# Side-chain swaps in an antibody Fv against a Jiv domain-containing protein

The surface covered by the binder centred on a leucine-rich loop, flanked by arginine-bearing strands and a nearby helix. It belonged to the cleavage inducing molecular chaperone Jiv domain-containing protein of Macrostomum lignano, of which this sequence may be one domain.

Target: MAQLAADLQLAVHRLPCARCSGRHLWLPTDLSPQAARYCSACRVRHPAQDGDLWAESRLLGLRRVFLACQDGRVCQVNELARCQAELFAKLQPDCHRCQLRRAEAAPPYRFVYRK

Starting Fv: VH: EVQLVESGGGLIQPGGSLRLSCVVSGFTIGDADLSWIRQAPGKGLEWVSVIEKSGDIYYADSVKGRFTISRDSSQNTLYLQMNSLRAEDTAVYYCARVSTKGQAWGQGTLVTVSS VL: DIQMTQSPSPLSASVGDRVTITCQASQDIDNYLNWYQQKPGKAPKLLIHDASTLAAGVPSRFSGSGSGTDFTFTISSLQPEDIATYYCQQSYDDTLTFGGGTKVEIK

In silico complex, binder last:
């Protein structure tokens, strides 16, 4: 029962992918949208707007974390980023400017670089 | 030139406390992720603790609750406070800036915990 | 903790040989697997991160591959200066667990 309940909770956070036929986990984090996007130049977390996607360097640069602000939540989207690696590989971690945004209002989402 | 110099190692009895220092030069301590990594004589590597430039801190399970990593920007120095020392804490302790964009290591300082 | 198992250990090879070291994780760690070299009497050095990406200044004879639980580190043509112990390390979670190491010696 506990494992089944946990599996169902994770299933709610799996969203369809516009590139593949599968679904990817959008893992909720404890980050607030008002203090979400780490910036190494400013050494603070800047606000994120709904639809923002960005990268952070974690664990001595040995781990890249990709994050998204969606429906007032900040989620880790590393599975999505792995599937769409060519799009996400260009993101600079810990950047002052948010480089990637959601272009669609409903799933499956598409993503575009900010100008 | 980047340099990291450890000090504070020595012989201590089980249950004792010891504070390791790592004086850094060639960069400001708050601008880098820094770690303590240890190696028991004749054995493999063990990651002990990390402090990220963001201020986030990580510990190996074997040292949680006993060891505290910290930094002092005014002295450009990284610390490892080691309490409740055990025989298995005997090792050479390295201070390191290890990242995908560069690395620098100290020479190590020996801590021996023996009665 | 995520356990990392390396093999073989130790390993003897001749100059010019292709050397292969494997690392197995106790759970899926995606590609968050790094390789370090430690020469006798020296501090370790990061060679490979994200399973296959060479760190700056690392010679191209070193390579890595794999994802999930099974990873491979390869030296395409062993050189005398490659005598060292090689460690894998996961950076999937914050415990940053190392493998037990593989000592590479020249025959």
């Amino acid at each position: 029962m506990a494992q089944l309940a946990a599996d169902l909770q994770l299933a709610v956070h799996r969203l369809p992918c516009a590139r593949c036929s599968g679904r990817h986990l959008w893992l909720p984090t404890d980050l607030s949208p008002q203090a979400a996007r780490y910036c190494s130049a400013c050494r603070v977390r800047h606000p994120a707007q709904d639809g923002d996607l960005w990268a952070e360097s974690r664990l001595l640069g040995l781990r890249r974390v990709f994050l998204a602000c969606q429906d007032g939540r900040v989620c880790q989207v590393n599975e999505l980023a792995r599937c769409q690696a060519e799009l996400f590989a260009k993101l600079q971690p810990d950047c002052h400017r948010c480089q990637l945004r959601r272009a669609e209002a409903a799933p499956p989402y598409r993503f575009v670089y900010r100008k | 030139e980047v340099q990291l110099v450890e000090s504070g190692g020595g012989l201590i009895q089980p249950g004792g406390s010891l504070r390791l220092s790592c004086v850094v030069s060639g960069f400001t301590i708050g601008d880098a992720d820094l770690s303590w990594i240890r190696q028991a004589p004749g054995k493999g590597l063990e990651w002990v603790s990390v402090i990220e430039k963001s201020g986030d801190i990580y510990y190996a399970d074997s040292v949680k609750g006993r060891f505290t990593i910290s930094r002092d920007s005014s002295q450009n120095t990284l610390y490892l406070q080691m309490n409740s020392l055990r025989a298995e804490d005997t090792a050479v302790y390295y201070c390191a800036r290890v990242s995908t964009k560069g690395q620098a290591w100290g020479q190590g300082t020996l801590v021996t915990v023996s009665s | 903790d995520i356990q990392m198992t390396q093999s073989p250990s130790p390993l003897s090879a001749s100059v010019g040989d292709r050397v292969t070291i494997t690392c197995q994780a106790s759970q899926d760690i995606d590609n968050y697997l790094n390789w370090y070299q430690q020469k006798p009497g020296k501090a370790p050095k990061l060679l490979i991160h994200d399973a296959s990406t060479l760190a700056a200044g690392v010679p191209s004879r070193f390579s890595g591959s794999g994802s999930g639980t099974d990873f491979t580190f390869t030296i395409s043509s062993l050189q005398p200066e490659d005598i060292a112990t090689y460690y894998c390390q996961q950076s999937y979670d914050d415990t940053l667990t190392f493998g037990g190491g593989t000592k590479v010696e020249i025959k």

Binder residues are marked HC (heavy chain) or LC (light chain) and numbered sequentially along each chain, not by an antibody scheme. Nothing was measured in a laboratory: all structures were predicted, and each swap was judged by a computed score. Each round began from the parent sequence, the best design up to that point.

## 1. LC N31D

The swap LC N31D scored below the starting design. LC Asn31, in CDR-L1, had no stable contact with the target, and the variant could not be placed reliably, so the contacts offered no explanation.

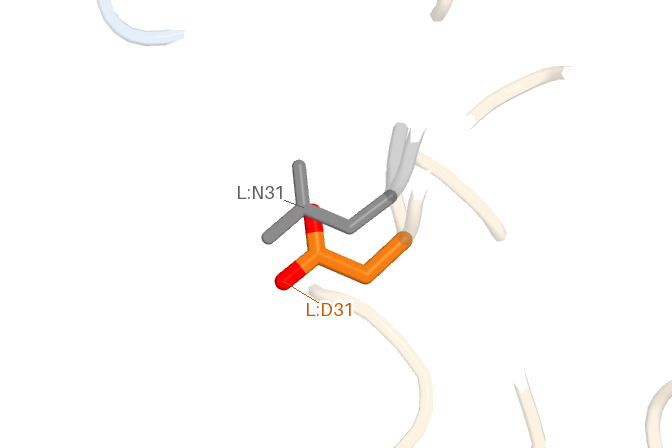
LC N31D, with the old side chain gray and the new one orange; target residues, blue in other close-ups, are too distant to be drawn. The close-ups each come from a single predicted structure, whose polar contacts are dashed; the text follows the consensus of the predictions, so the two can differ.

## 2. HC K53E and V98D

Predicted binding was reduced by HC K53E with HC V98D. HC Lys53 in CDR-H2 had grazed target Tyr38, Ser40 and Asp94, and HC Val98 in CDR-H3 had grazed target Leu60. The variant's pose was uncertain. Repulsion from target Asp94 or a charge beside a nonpolar leucine could have been responsible.

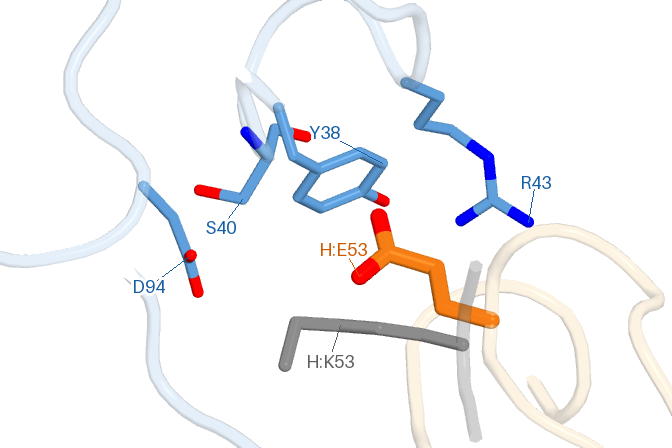
HC K53E, laid onto the parent's pose, with target Tyr38, Ser40, Arg43 and Asp94.

## 3. HC G30S

HC G30S left predicted binding essentially unchanged. The CDR-H1 glycine had only brushed target Arg43, which may have left room for a small side chain, although the variant had no reliable pose. The parent sequence kept glycine.

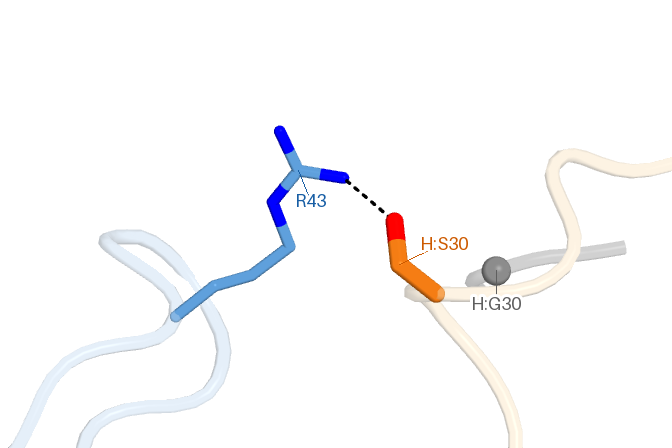
HC G30S with target Arg43.

## 4. HC T100V

HC T100V was predicted to improve binding and was carried forward. In CDR-H3, HC Thr100 had rested against target Leu62, whereas the valine made only light contact with target Gly61. HC Asp33 also lost its hydrogen bond to the backbone of target Leu60. These contacts did not explain the gain, though exchanging a hydroxyl for a methyl may have suited the nonpolar loop.

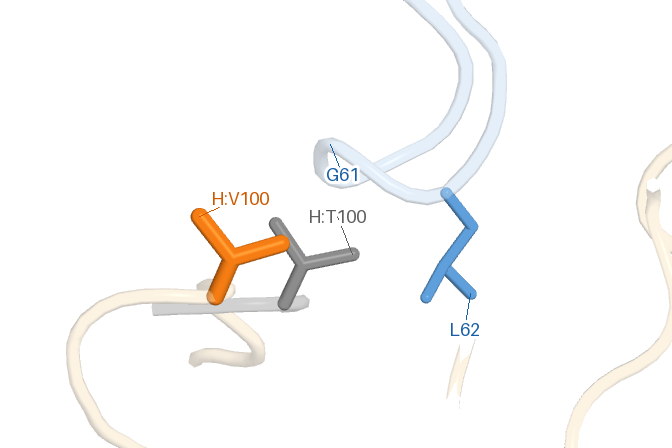
HC T100V with target Gly61 and Leu62.

## 5. LC Y32N and S91N

Together, LC Y32N and LC S91N scored far below the parent sequence. LC Tyr32 in CDR-L1 had lain against target Arg63 and hydrogen-bonded to the backbone of target Arg64. LC Ser91 in CDR-L3 had fitted against target Leu62 and bonded to its backbone. No dependable pose emerged. Asparagine may have been too small to replace the ring, too large to replace the serine, or both.

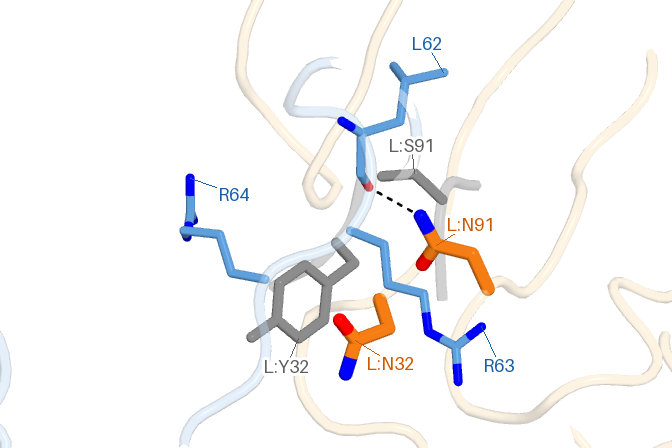
LC Y32N and S91N with target Leu62, Arg63 and Arg64.

## 6. LC D93E and D94L

With LC D93E and LC D94L, the modelled interaction became much weaker. Both CDR-L3 aspartates had skimmed target Leu59, and LC Asp93 also reached target Arg63. The variant could not be positioned with confidence. The pair removed one negative charge, a possible cost against this basic surface.

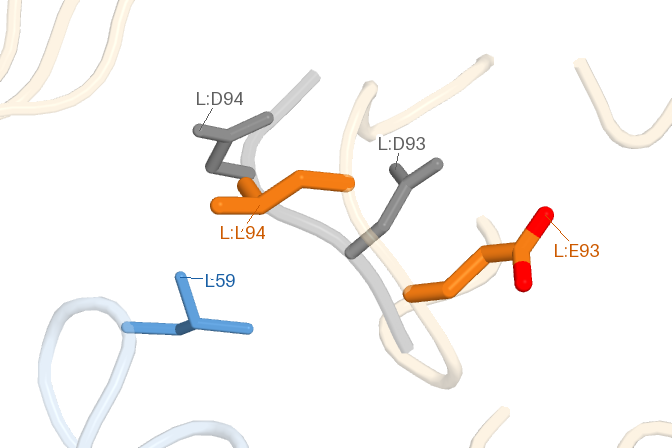
LC D93E and D94L with target Leu59.

## 7. LC D30E

LC D30E was inferior by the score. LC Asp30 in CDR-L1 had sat against target Arg82, on the helix, and formed a salt bridge with it. Glutamate kept the charge but only grazed target Arg63 and Arg82, suggesting that one extra methylene spoiled the geometry of the pair.

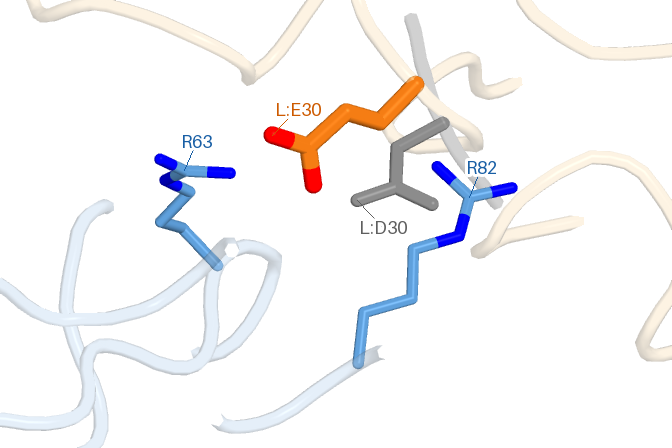
LC D30E with target Arg63 and Arg82.

## 8. HC G30Y and LC D30S

Combining HC G30Y with LC D30S was predicted to impair binding. The first swap added a bulky ring near target Arg43, and the second removed the carboxylate paired with target Arg82. Loss of that salt bridge would agree with round 7, but the pose was uncertain and neither swap was tested alone.

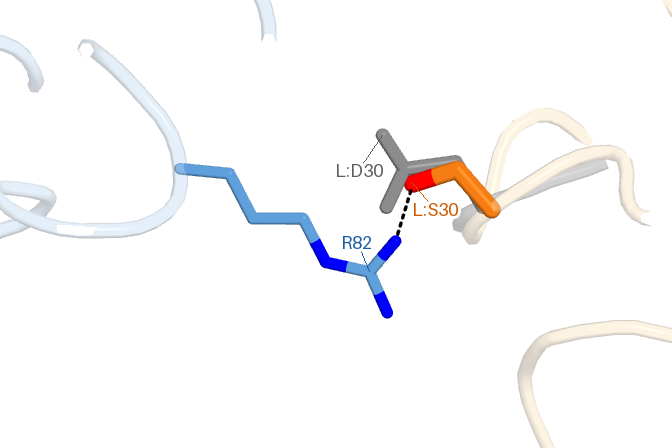
LC D30S with target Arg82.

## 9. LC D94L

On its own, LC D94L sharply reduced predicted binding, so it was enough to account for round 6. The aspartate's faint contact with target Leu59 did not explain so large an effect, and the variant lacked a trustworthy pose. LC Asp94 may have supported the shape of CDR-L3 or the overall attraction to the basic target.

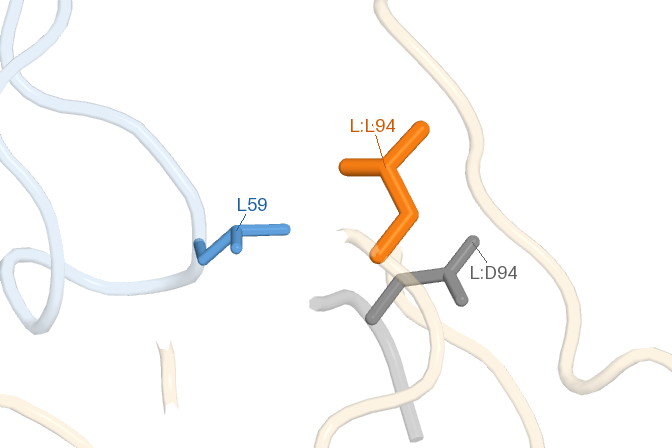
LC D94L with target Leu59.

## 10. LC D28Y and Y32N

The pair LC D28Y and LC Y32N was far inferior by the score. It removed both an acid at the edge of target Arg82 and the tyrosine that engaged target Arg63 and Arg64, and the complex could not be modelled confidently. Both variants containing LC Y32N had now fallen steeply, which implicated that swap without isolating it.

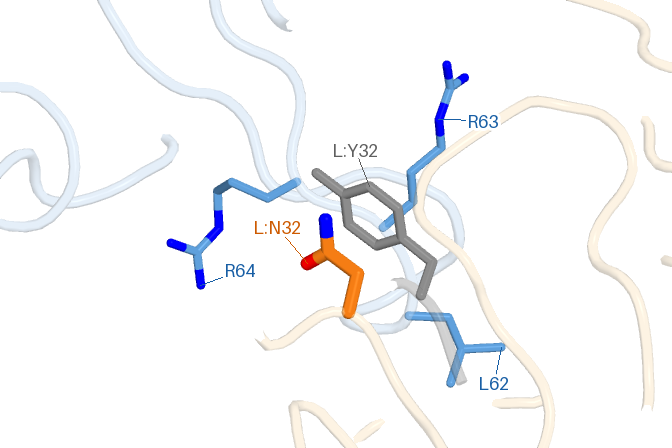
LC Y32N with target Leu62, Arg63 and Arg64.

## 11. LC D28E and Y32Q

LC D28E with LC Y32Q weakened the modelled interaction. LC Glu28 made no lasting contact, where aspartate had brushed target Arg82. LC Gln32 only skimmed target Leu62, Arg63 and Arg64, without the tyrosine's packing or hydrogen bond. HC Asp33 regained its bond to the backbone of target Leu60, but this apparently did not compensate.

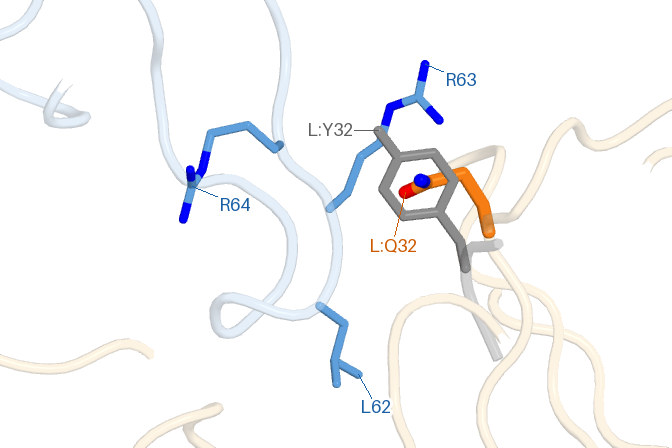
LC Y32Q with target Leu62, Arg63 and Arg64.

## 12. HC L34M

HC L34M scored below the parent sequence. At this CDR-H1 position, leucine and methionine both made marginal contact with target Leu60, leaving the decline unexplained. Altered packing beneath the CDR loop was one possibility.

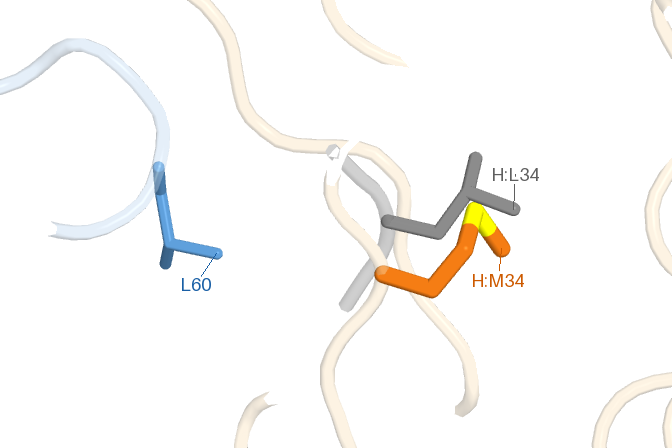
HC L34M with target Leu60.

## 13. HC V98G and LC N31D

HC V98G with LC N31D scored far above the parent sequence, and both swaps were carried forward. HC Gly98 lightly touched target Gly61 as well as the Leu60 that valine had reached, while LC Asp31 still made no stable contact. The backbone of target Leu60 gained two hydrogen bonds, one restored with HC Asp33 and one new with the backbone of HC Ser99.

Removing the branched side chain may have let CDR-H3 settle against the target loop, which the aspartate of round 2 might not have allowed. LC N31D alone had been unfavorable in round 1, making glycine the likelier cause. However, that round used a different parent, and HC V98G was never tested alone.

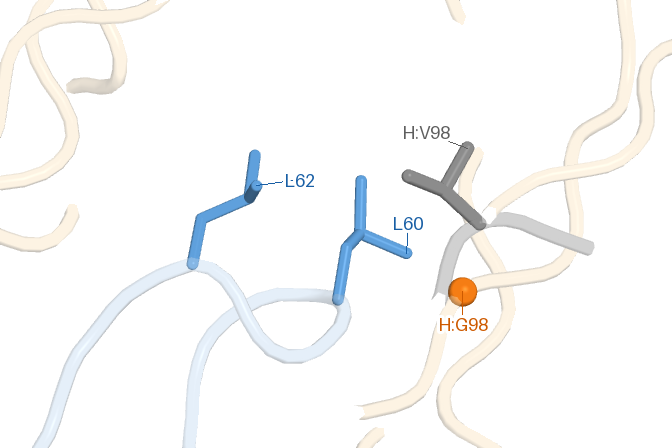
HC V98G with target Leu60 and Leu62.

## 14. LC N34Y

LC N34Y was predicted to impair binding severely. LC Asn34, at the end of CDR-L1, had rested against target Leu62. Tyrosine kept that contact and added a hydrogen bond to the leucine's backbone, but LC Tyr32 lost a hydrogen bond to target Arg63. The larger ring may have disturbed its neighbours at a cost exceeding the value of the new bond.

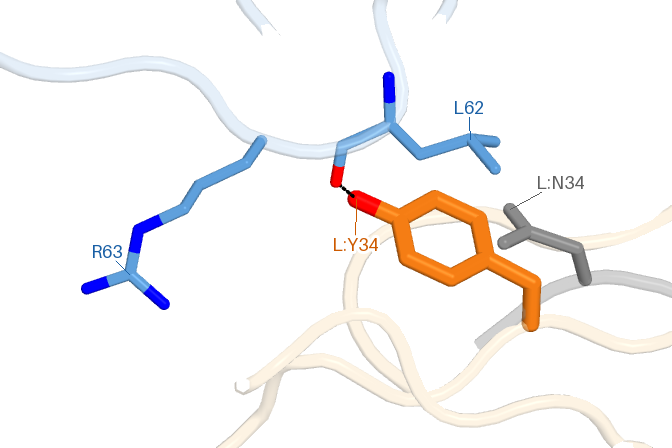
LC N34Y with target Leu62 and Arg63.

## 15. LC S91G

After LC S91G, the modelled interaction was much weaker. Glycine gave up the serine's packing and hydrogen bond with target Leu62 and merely brushed target Leu59 and Arg63. A salt bridge between LC Asp28 and target Arg82 also disappeared, as did the bond from LC Tyr32 to the backbone of target Arg64. The serine thus appeared to help align the wider LC interface.

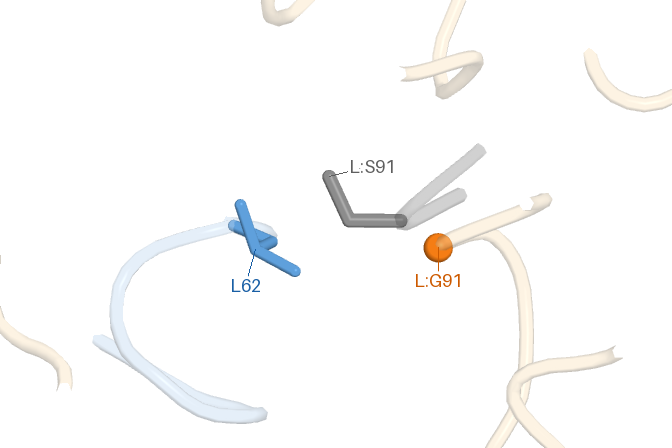
LC S91G with target Leu62.

## Final design

The best design came from round 13 and carried HC V98G, HC T100V and LC N31D. It scored far above the start, and its interface was predicted with confidence.

Final Fv: VH: EVQLVESGGGLIQPGGSLRLSCVVSGFTIGDADLSWIRQAPGKGLEWVSVIEKSGDIYYADSVKGRFTISRDSSQNTLYLQMNSLRAEDTAVYYCARGSVKGQAWGQGTLVTVSS VL: DIQMTQSPSPLSASVGDRVTITCQASQDIDDYLNWYQQKPGKAPKLLIHDASTLAAGVPSRFSGSGSGTDFTFTISSLQPEDIATYYCQQSYDDTLTFGGGTKVEIK

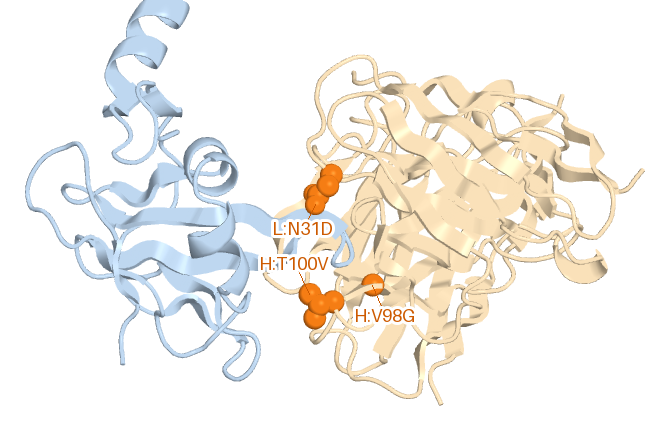
The final complex, with the target pale blue, the binder pale orange and the side chains that differ from the start as orange spheres.

## What the predictions favored

The predictions favored a close fit around the target's leucine loop. HC Tyr58 and LC Leu96 covered target Leu59; HC Asp33, Ser35 and Val50 surrounded target Leu60; and LC Asn34 and Ser91 met target Leu62. HC Asp33, Glu52 and Ser99, along with LC Ser91, hydrogen-bonded to the loop's backbone. The preferred CDR-H3 had glycine at HC 98, seen only alongside LC Asp31, and valine at HC 100.

Around the loop, the model favored complementary charges and an aromatic ring. LC Asp28 and Asp30 paired with target Arg82, HC Asp31 with target Arg43, and HC Lys53 with target Asp94, while LC Tyr32 lay against target Arg63.

By the score, changes to avoid were enlarging LC Asn34 to tyrosine, stripping the side chain from LC Ser91, lengthening LC Asp30, and placing leucine at LC 94 or methionine at HC 34. Paired swaps also argued, less directly, against amides in place of LC Tyr32 and against acids at HC 53 and HC 98.